A methionine, with its long, flexible, sulfur-containing side chain, sits on a helix at the site explored here. It belongs to the target, a MarR-family DNA-binding transcriptional regulator from Actinomycetes, of which this sequence may be a single domain.

Target: MDLATLMFVSYRAMDERVVRVIRDAGYDVTPAQARIAQRIADDGSRLTDLAQSAQVTKQTASLLVAALEREGIVERVPDPEDGRARLIRLTERGRAASVAAMEVVMGVEKEWAEHLGPELTRDLREALVRLREVTDPYA

The binder was a nanobody, whose variable loops are called CDR1, CDR2 and CDR3.

Starting design: EVKLVESGGGLVQPGGSLRLSCAASGSTFSLLTMGWYRQTPGKQRDLVADIYPNGNTNYGDSVKGRFTISRDNTKNTVYLQMNSLKPEDTAVYYCYGYRLLGIEYWGQGTQVTVSS

This is the structural model for those sequences.
Amino acid sequence: MDLATLMFVSYRAMDERVVRVIRDAGYDVTPAQARIAQRIADDGSRLTDLAQSAQVTKQTASLLVAALEREGIVERVPDPEDGRARLIRLTERGRAASVAAMEVVMGVEKEWAEHLGPELTRDLREALVRLREVTDPYA
Amino acid sequence: EVKLVESGGGLVQPGGSLRLSCAASGSTFSLLTMGWYRQTPGKQRDLVADIYPNGNTNYGDSVKGRFTISRDNTKNTVYLQMNSLKPEDTAVYYCYGYRLLGIEYWGQGTQVTVSS
Repeated sequence: MDLATLMFVSYRAMDERVVRVIRDAGYDVTPAQARIAQRIADDGSRLTDLAQSAQVTKQTASLLVAALEREGIVERVPDPEDGRARLIRLTERGRAASVAAMEVVMGVEKEWAEHLGPELTRDLREALVRLREVTDPYA
Repeated sequence: EVKLVESGGGLVQPGGSLRLSCAASGSTFSLLTMGWYRQTPGKQRDLVADIYPNGNTNYGDSVKGRFTISRDNTKNTVYLQMNSLKPEDTAVYYCYGYRLLGIEYWGQGTQVTVSS
């Protein structure tokens, strides 16, 4: 099995666990919605900047943000630097959802570390960190 | 956006202690995993310690039992208490933070020198 498929299967398992637990906690969001929400800047993001950061089209970002707004995860506020523009900002509910998601991820990582053992877990993390040199445009 | 500012570095004798602080700007500190890396010239950055939003901690093998990481979400600050310092702990110490699937933030670094 190729590395691309192996990485996808592992990431999908993590993603599905996070979404399941978050929905059981009352946050009705998709994996794509959760990913774009994590890119929202501390003081808010313009939609175009958010789309660029999340590597999606502006149209896709608009649909994802609208869904997050309906769930009370984000809000739109006036940009203090330009009153004609809007910033997208996490709500307190959105912040709580983000903390809950992180806790799930840490739990899954602990389970995987127990399965792999400490040496293989360390090597996997190091390999992925080094791959960022060629895969992460923000590295 | 989040800015990280370290303080508390300096010169200390072997066996001594230092406490590093990292103050973060912004309203999302409570969402961040916060931590410390260190780097000696010509080497890669090594994880020293990190602390998750829920308070769980992780330590590099060479510092476990000697260093303690903590956070104060009311002050947007993370701390590294460094005890029983050794010459091998001499490095530039960088504060860092990240959100799940988000951007990493790095401080400017603070020098720690352990020598007699």

Residues are numbered sequentially along each chain, not by an antibody scheme. All structures and outcomes below were computed, with the interface judged in predicted models, and none was measured. The starting design, which could not be placed reliably on the target, served as the first lead.

## Trial 1: Thr33→Trp

The binder's Thr33, in CDR1, had no dependable contacts when it was swapped for tryptophan. Predicted affinity was essentially unchanged, and the swap was dropped. The large indole ring rested against the target's Met102, but reaching that residue was evidently not enough.

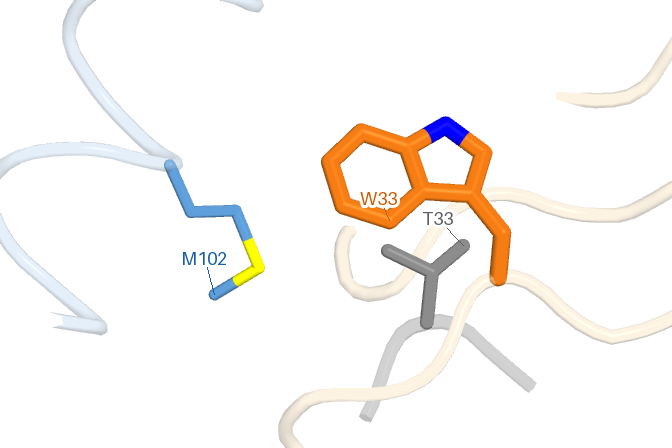
Thr33→Trp beside the target's Met102, with the old side chain in gray, the new one in orange and target residues in blue. Dashes in these pictures mark polar contacts in a single prediction; some don't hold up in repeat predictions, and the text doesn't count them.

## Trial 2: Thr28→Tyr

Tyrosine replaced Thr28, another CDR1 residue with no established partner. Computed binding stayed level, so the starting design remained the current lead. The pose was still uncertain, leaving no contacts to interpret.

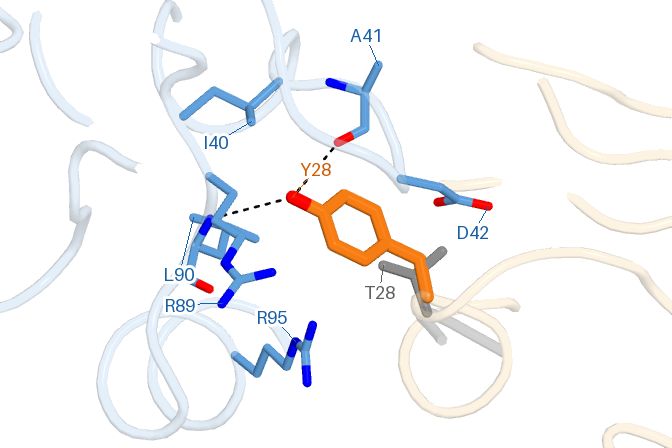
Thr28→Tyr with the target's Ile40, Ala41, Asp42 and Arg95 among the residues drawn.

## Trial 3: Ile103→Thr

In CDR3, the binder's Ile103, also without known contacts, became a smaller, more polar threonine. The modelled interaction was about as strong as before, and isoleucine stayed. This variant did not settle reliably on the target either.

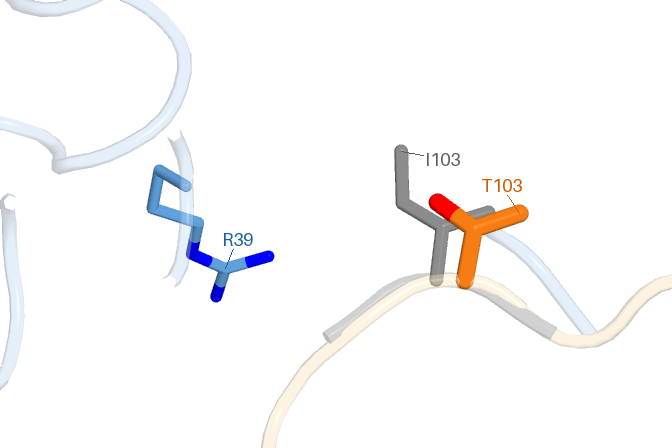
Ile103→Thr shown with the target's Arg39.

## Trial 4: Thr28→Val

The binder's Thr28, still unplaced, was changed to valine, which has a similar shape but a methyl in place of the hydroxyl. Predicted affinity held steady, and the swap was set aside. Val28 lay against the target's Asp42 and hydrogen-bonded to it through the backbone, though with no computed benefit.

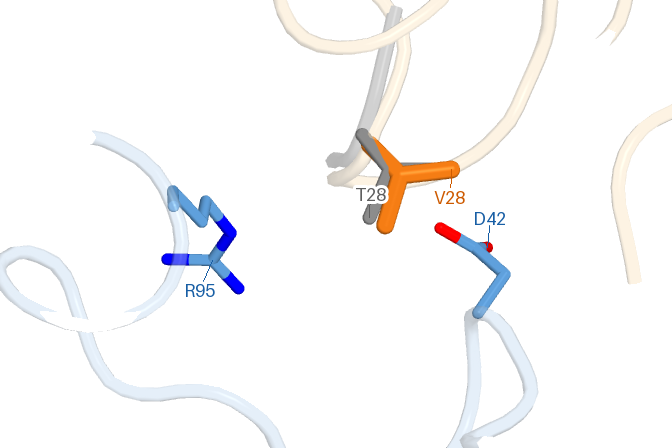
Val28 in place of Thr28, with the target's Asp42 and Arg95.

## Trial 5: Leu31→Arg

Leu31 in CDR1, with no defined contacts, gave way to a positively charged arginine. Computed binding went down, and leucine was retained. Neither version had a trustworthy pose, so contacts cannot explain the loss.

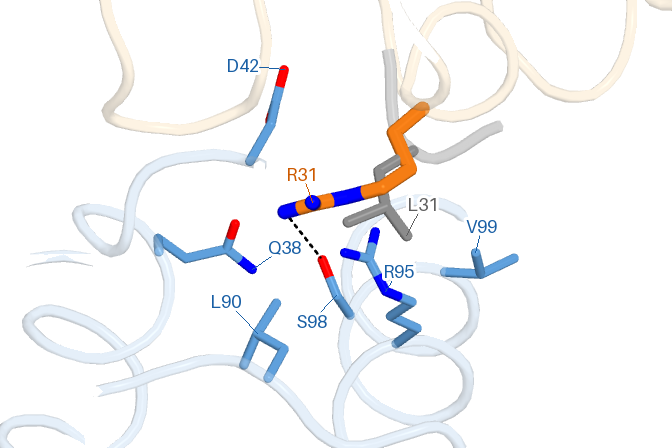
Leu31→Arg with target residues including Asp42, Arg95, Ser98 and Val99.

## Trial 6: Thr33→Ala

The binder's Thr33, which had no settled partner, was trimmed to alanine. This design was predicted to bind better and became the current lead. Ala33 only grazed the target's Met102, so the gain probably came from making room. Removing threonine's branch may have let the surrounding loops settle around the methionine.

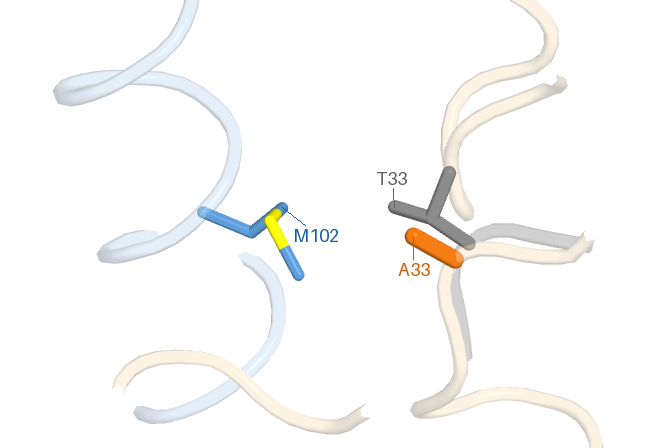
Thr33→Ala next to the target's Met102.

## Trial 7: Ser27→Ala

In the current lead, CDR1's Ser27 hydrogen-bonded to the target's Asp42 through its backbone and to Arg95 through its hydroxyl. Swapping it for alanine decreased predicted affinity, so serine stayed.

Ala27 made neither bond and merely brushed Asp42. The binder's Thr28 also lost touch with Asp42, and its Asn56 with the target's Met106. A polar side chain here may help hold CDR1 against this charged patch.

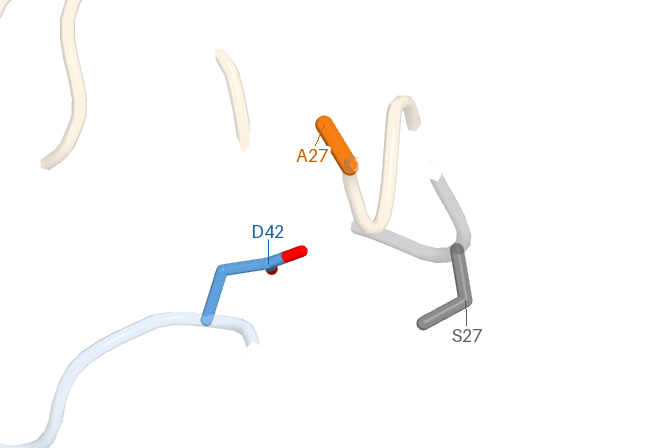
Ser27→Ala near the target's Asp42, with the old binder laid onto the new pose.

## Trial 8: Leu101→Gly

Leu101 in CDR3, which met the target only through a backbone hydrogen bond to Arg39, was swapped for glycine. The modelled interaction got stronger, and Gly101 was carried forward.

The bond survived, as it needs no side chain, while the binder's Ala33 and Tyr98 now nestled against the target's Met102. Glycine's small size and backbone freedom plausibly let the nanobody seat more closely.

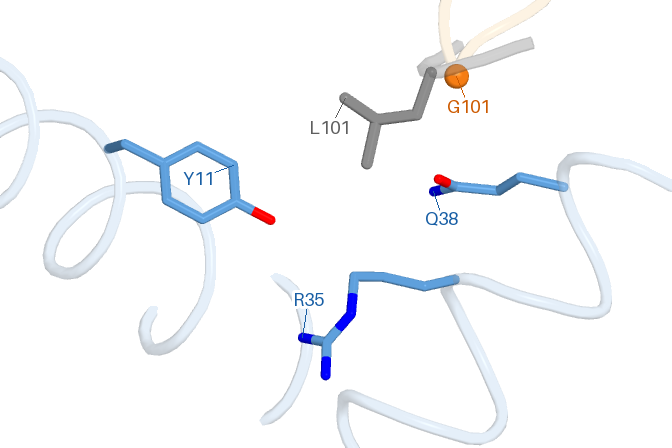
Leu101→Gly with the target's Tyr11, Arg35 and Gln38.

## Trial 9: Pro53→Leu/Glu104→Ala

Two binder residues changed together. Pro53 in CDR2 had rested on the target's Val99 and Met102, and Glu104 in CDR3 had formed a salt bridge with the target's Arg132. Computed binding fell sharply, and both swaps were discarded.

The variant could no longer be placed with confidence. Leucine lacks the ring by which proline constrains a loop, and alanine cannot pair with a charge. Either change, or both, could have been responsible.

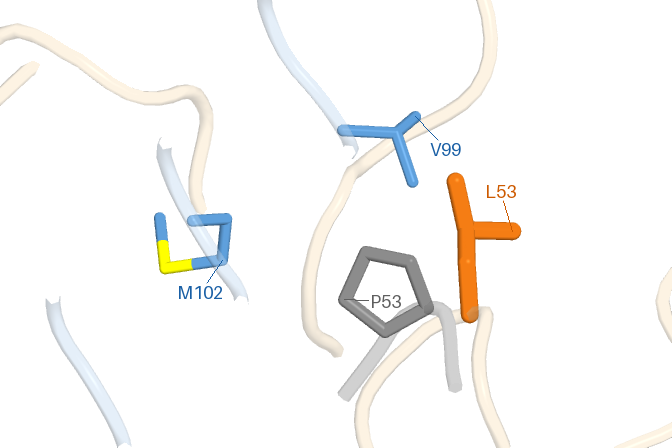
The Pro53→Leu swap of this pair, with the target's Val99 and Met102.

## Trial 10: Ser27→His/Tyr98→Trp

The binder's Ser27 was now making backbone hydrogen bonds to the target's Asp42 and Arg95, plus a side-chain bond to Arg95. Tyr98, in CDR3, leaned on the target's Met102. Their joint replacement was computed to be favorable, and this design became the current lead.

His27 kept the backbone bonds but not the side-chain one. Trp98 spanned the target's Met102 and Met106, while the binder's Tyr52 lost contact with Met102. A broad aromatic ring suits methionine's polarizable sulfur, and histidine keeps position 27 polar, but neither swap can be credited alone.

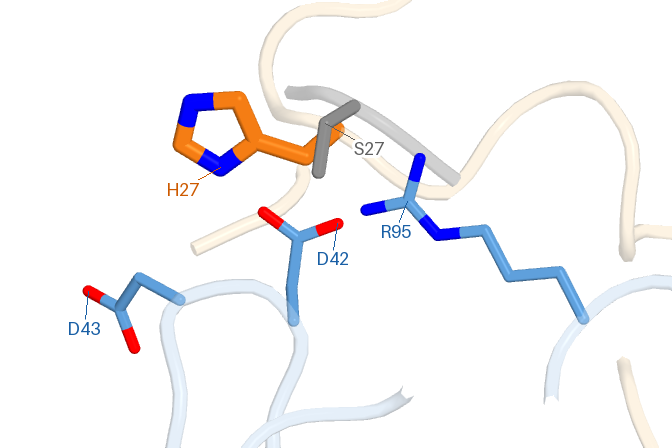
The Ser27→His swap of this pair, with the target's Asp42, Asp43 and Arg95.

## Trial 11: Glu104→Trp

Tryptophan replaced the binder's Glu104, the salt-bridge partner of the target's Arg132. The design was predicted to bind far worse, and glutamate was kept.

Trp104 lay against Arg132 but offered no opposite charge. Over in CDR1, His27 and Thr28 lost their backbone bonds to the target's Asp42. Both variants lacking Glu104 fared very poorly, which suggests that the charge pair helps anchor the whole pose, although tryptophan's bulk may have added to the damage.

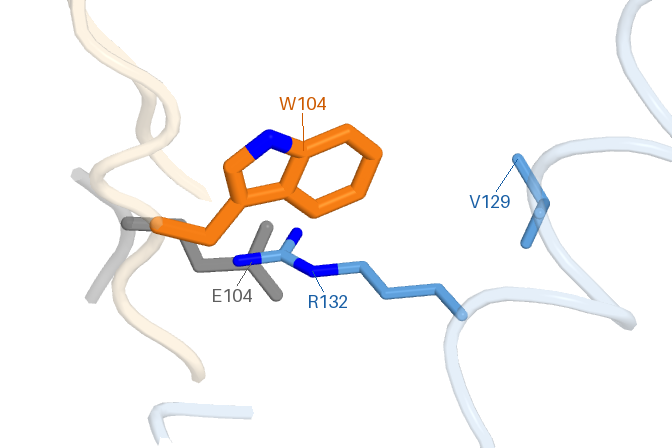
Glu104→Trp with the target's Val129 and Arg132.

## Trial 12: Leu31→Ile

The binder's Leu31, which lay along the target's Arg95, became its isomer isoleucine. Predicted affinity increased, and Ile31 joined the current lead.

It touched both Arg95 and Val99 of the target, although the binder's His27 gave up its backbone bond to Arg95. Branching closer to the backbone seems to fit the nonpolar surface formed by valine and the arginine's carbon stem. That setting might also explain why a positive charge at position 31 had fared poorly.

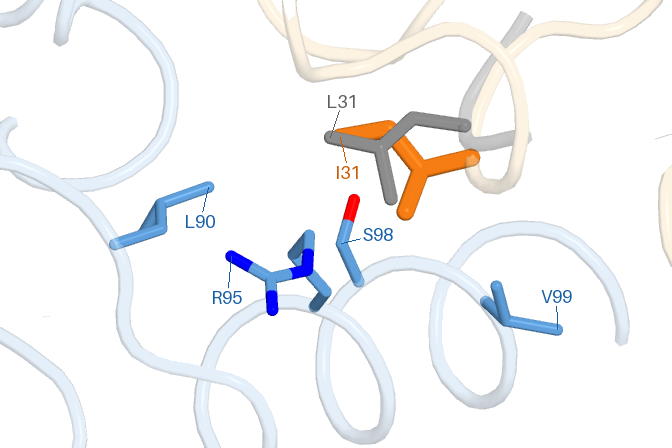
Leu31→Ile with the target's Leu90, Arg95, Ser98 and Val99.

## Trial 13: Leu100→Phe

Leu100 in CDR3 was tucked among the target's Gln38, Ala101, Met102 and Val105. With phenylalanine in its place, the modelled interaction got weaker, so leucine stayed.

The ring kept Gln38 and Val105 and reached the target's Val18, but lost Ala101 and Met102. Both side chains are hydrophobic, so shape probably mattered: a flat, rigid ring may fit this recess less well than a branched chain.

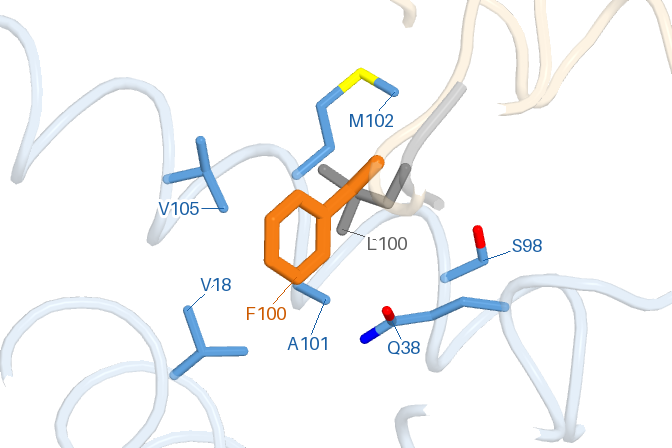
Leu100→Phe amid the target's Val18, Gln38, Ala101, Met102 and Val105.

## Trial 14: Tyr52→Asn/Leu100→Phe

Tyr52 in CDR2, which in the current lead covered the target's Met102 and Met106, became asparagine. The binder's Leu100 again became phenylalanine, in its recess by the target's Gln38, Ala101, Met102 and Val105. The pair was computed to be strongly unfavorable and was not kept.

Asn52 touched only Met106, and Phe100 met the target's Met14, Gln38 and Val105. The binder's Trp98 gained Val105, but its Ala33 left Met102. Since the drop exceeded that from Leu100→Phe alone, losing the aromatic cover over the methionines probably carried its own cost.

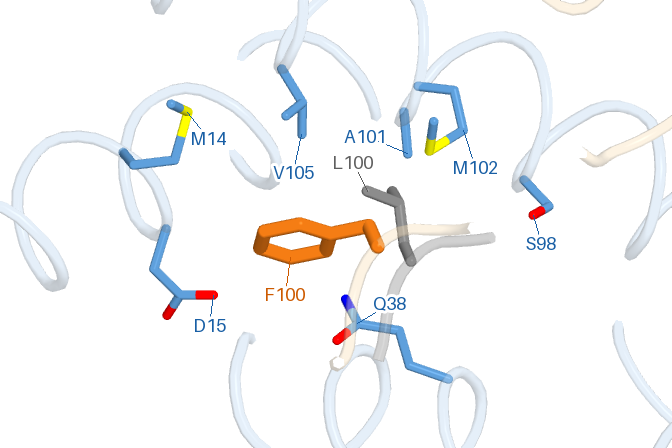
The Leu100→Phe swap of this pair, with target residues including Met14, Gln38, Met102 and Val105.

## Trial 15: Thr28→Ser

The binder's Thr28 sat against the target's Asp42 and hydrogen-bonded to it by both backbone and side chain. Shortening it to serine made no real difference to computed binding, and threonine remained.

Ser28 kept the bonds but lost the snug contact. The binder's His27 traded a side-chain bond with Asp42 for a backbone bond with the target's Arg95. Threonine's methyl therefore appears dispensable.

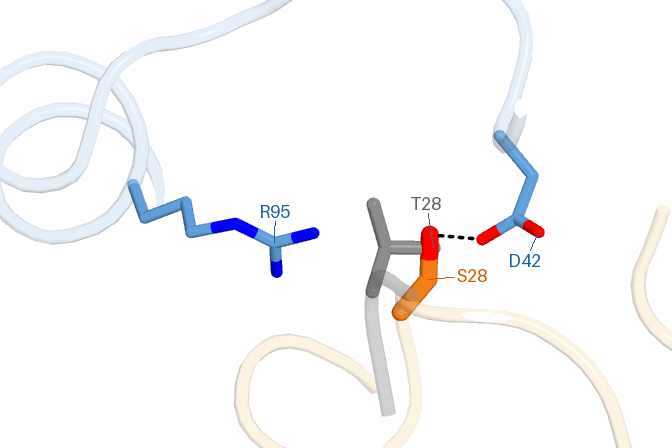
Thr28→Ser with the target's Asp42 and Arg95.

## Trial 16: Ala33→Ile

The binder's Ala33, in contact with the target's Met102, was enlarged to isoleucine. Computed binding went down, and the current lead was unchanged.

Ile33 still touched Met102, but the binder's Pro53 no longer did. New contacts from the binder's Asn56 to the target's Met106, and from its Ile103 to Arg39, did not compensate. Isoleucine branches near the backbone, as threonine does, and may have crowded its neighbors.

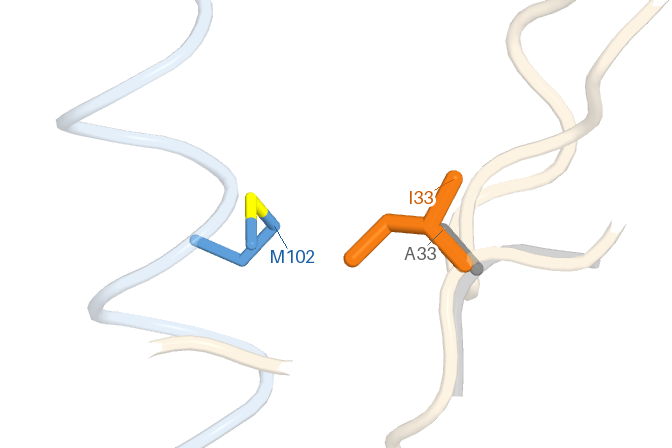
Ala33→Ile beside the target's Met102.

## Trial 17: Ile31→Gly

Glycine replaced the binder's Ile31, removing the side chain that lay on the target's Arg95 and Val99. Predicted affinity decreased steeply, and isoleucine was retained.

Gly31 only skimmed the target's Val99 and Met102. The binder's His27 lost its bonds to the target's Asp42, and Thr28 lost its backbone bond, despite a new salt bridge from the binder's Arg99 to Asp42. Ile31 probably both fills space and braces CDR1.

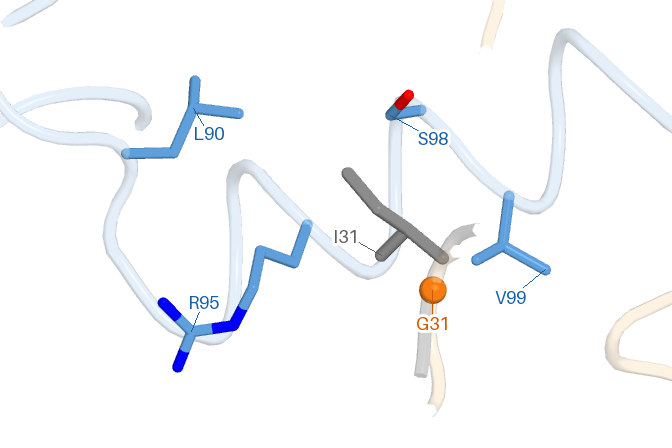
Ile31→Gly with the target's Leu90, Arg95, Ser98 and Val99.

## What the target wants

The best design overall came from trial 12 and carried Ser27→His/Leu31→Ile/Thr33→Ala/Tyr98→Trp/Leu101→Gly. It was predicted to bind far better than the start, with a confidently modelled interface.

Final design: EVKLVESGGGLVQPGGSLRLSCAASGHTFSILAMGWYRQTPGKQRDLVADIYPNGNTNYGDSVKGRFTISRDNTKNTVYLQMNSLKPEDTAVYYCYGWRLGGIEYWGQGTQVTVSS

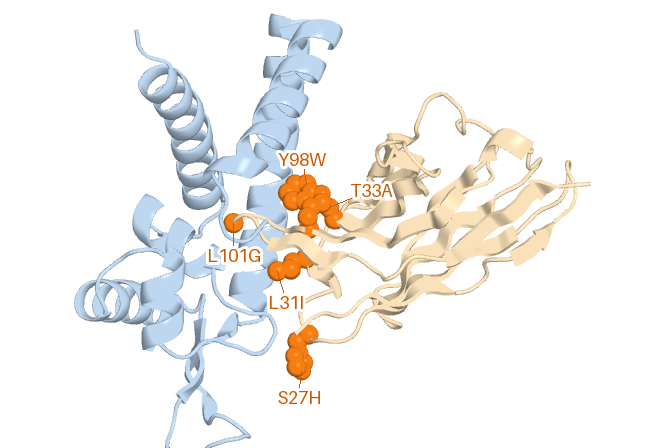
The whole final complex, with the target in pale blue, the binder in pale orange and the side chains that differ from the start as orange spheres.

The predictions favor a close nonpolar fit around the target's Met102 and its helical neighbors Val99, Val105 and Met106. On the binder, that means aromatic rings at 52 and 98, leucine at 100, isoleucine at 31 and a small alanine at 33. Pro53 also lines this patch, though it was never changed alone.

Around that core, they favor polar anchors. The binder's Glu104 pairs with the target's Arg132, and its His27 and Thr28 hydrogen-bond to Asp42, with serine serving equally at 28. In CDR3, Arg99 bonds to the backbone of the target's Gln38 and Ile40, while a glycine at 101 reaches Arg39 through its own backbone.

In the binder, the predictions argue against losing the negative charge at 104, alanine at 27, arginine or glycine at 31, branched side chains at 33, phenylalanine at 100 and probably a small polar residue at 52.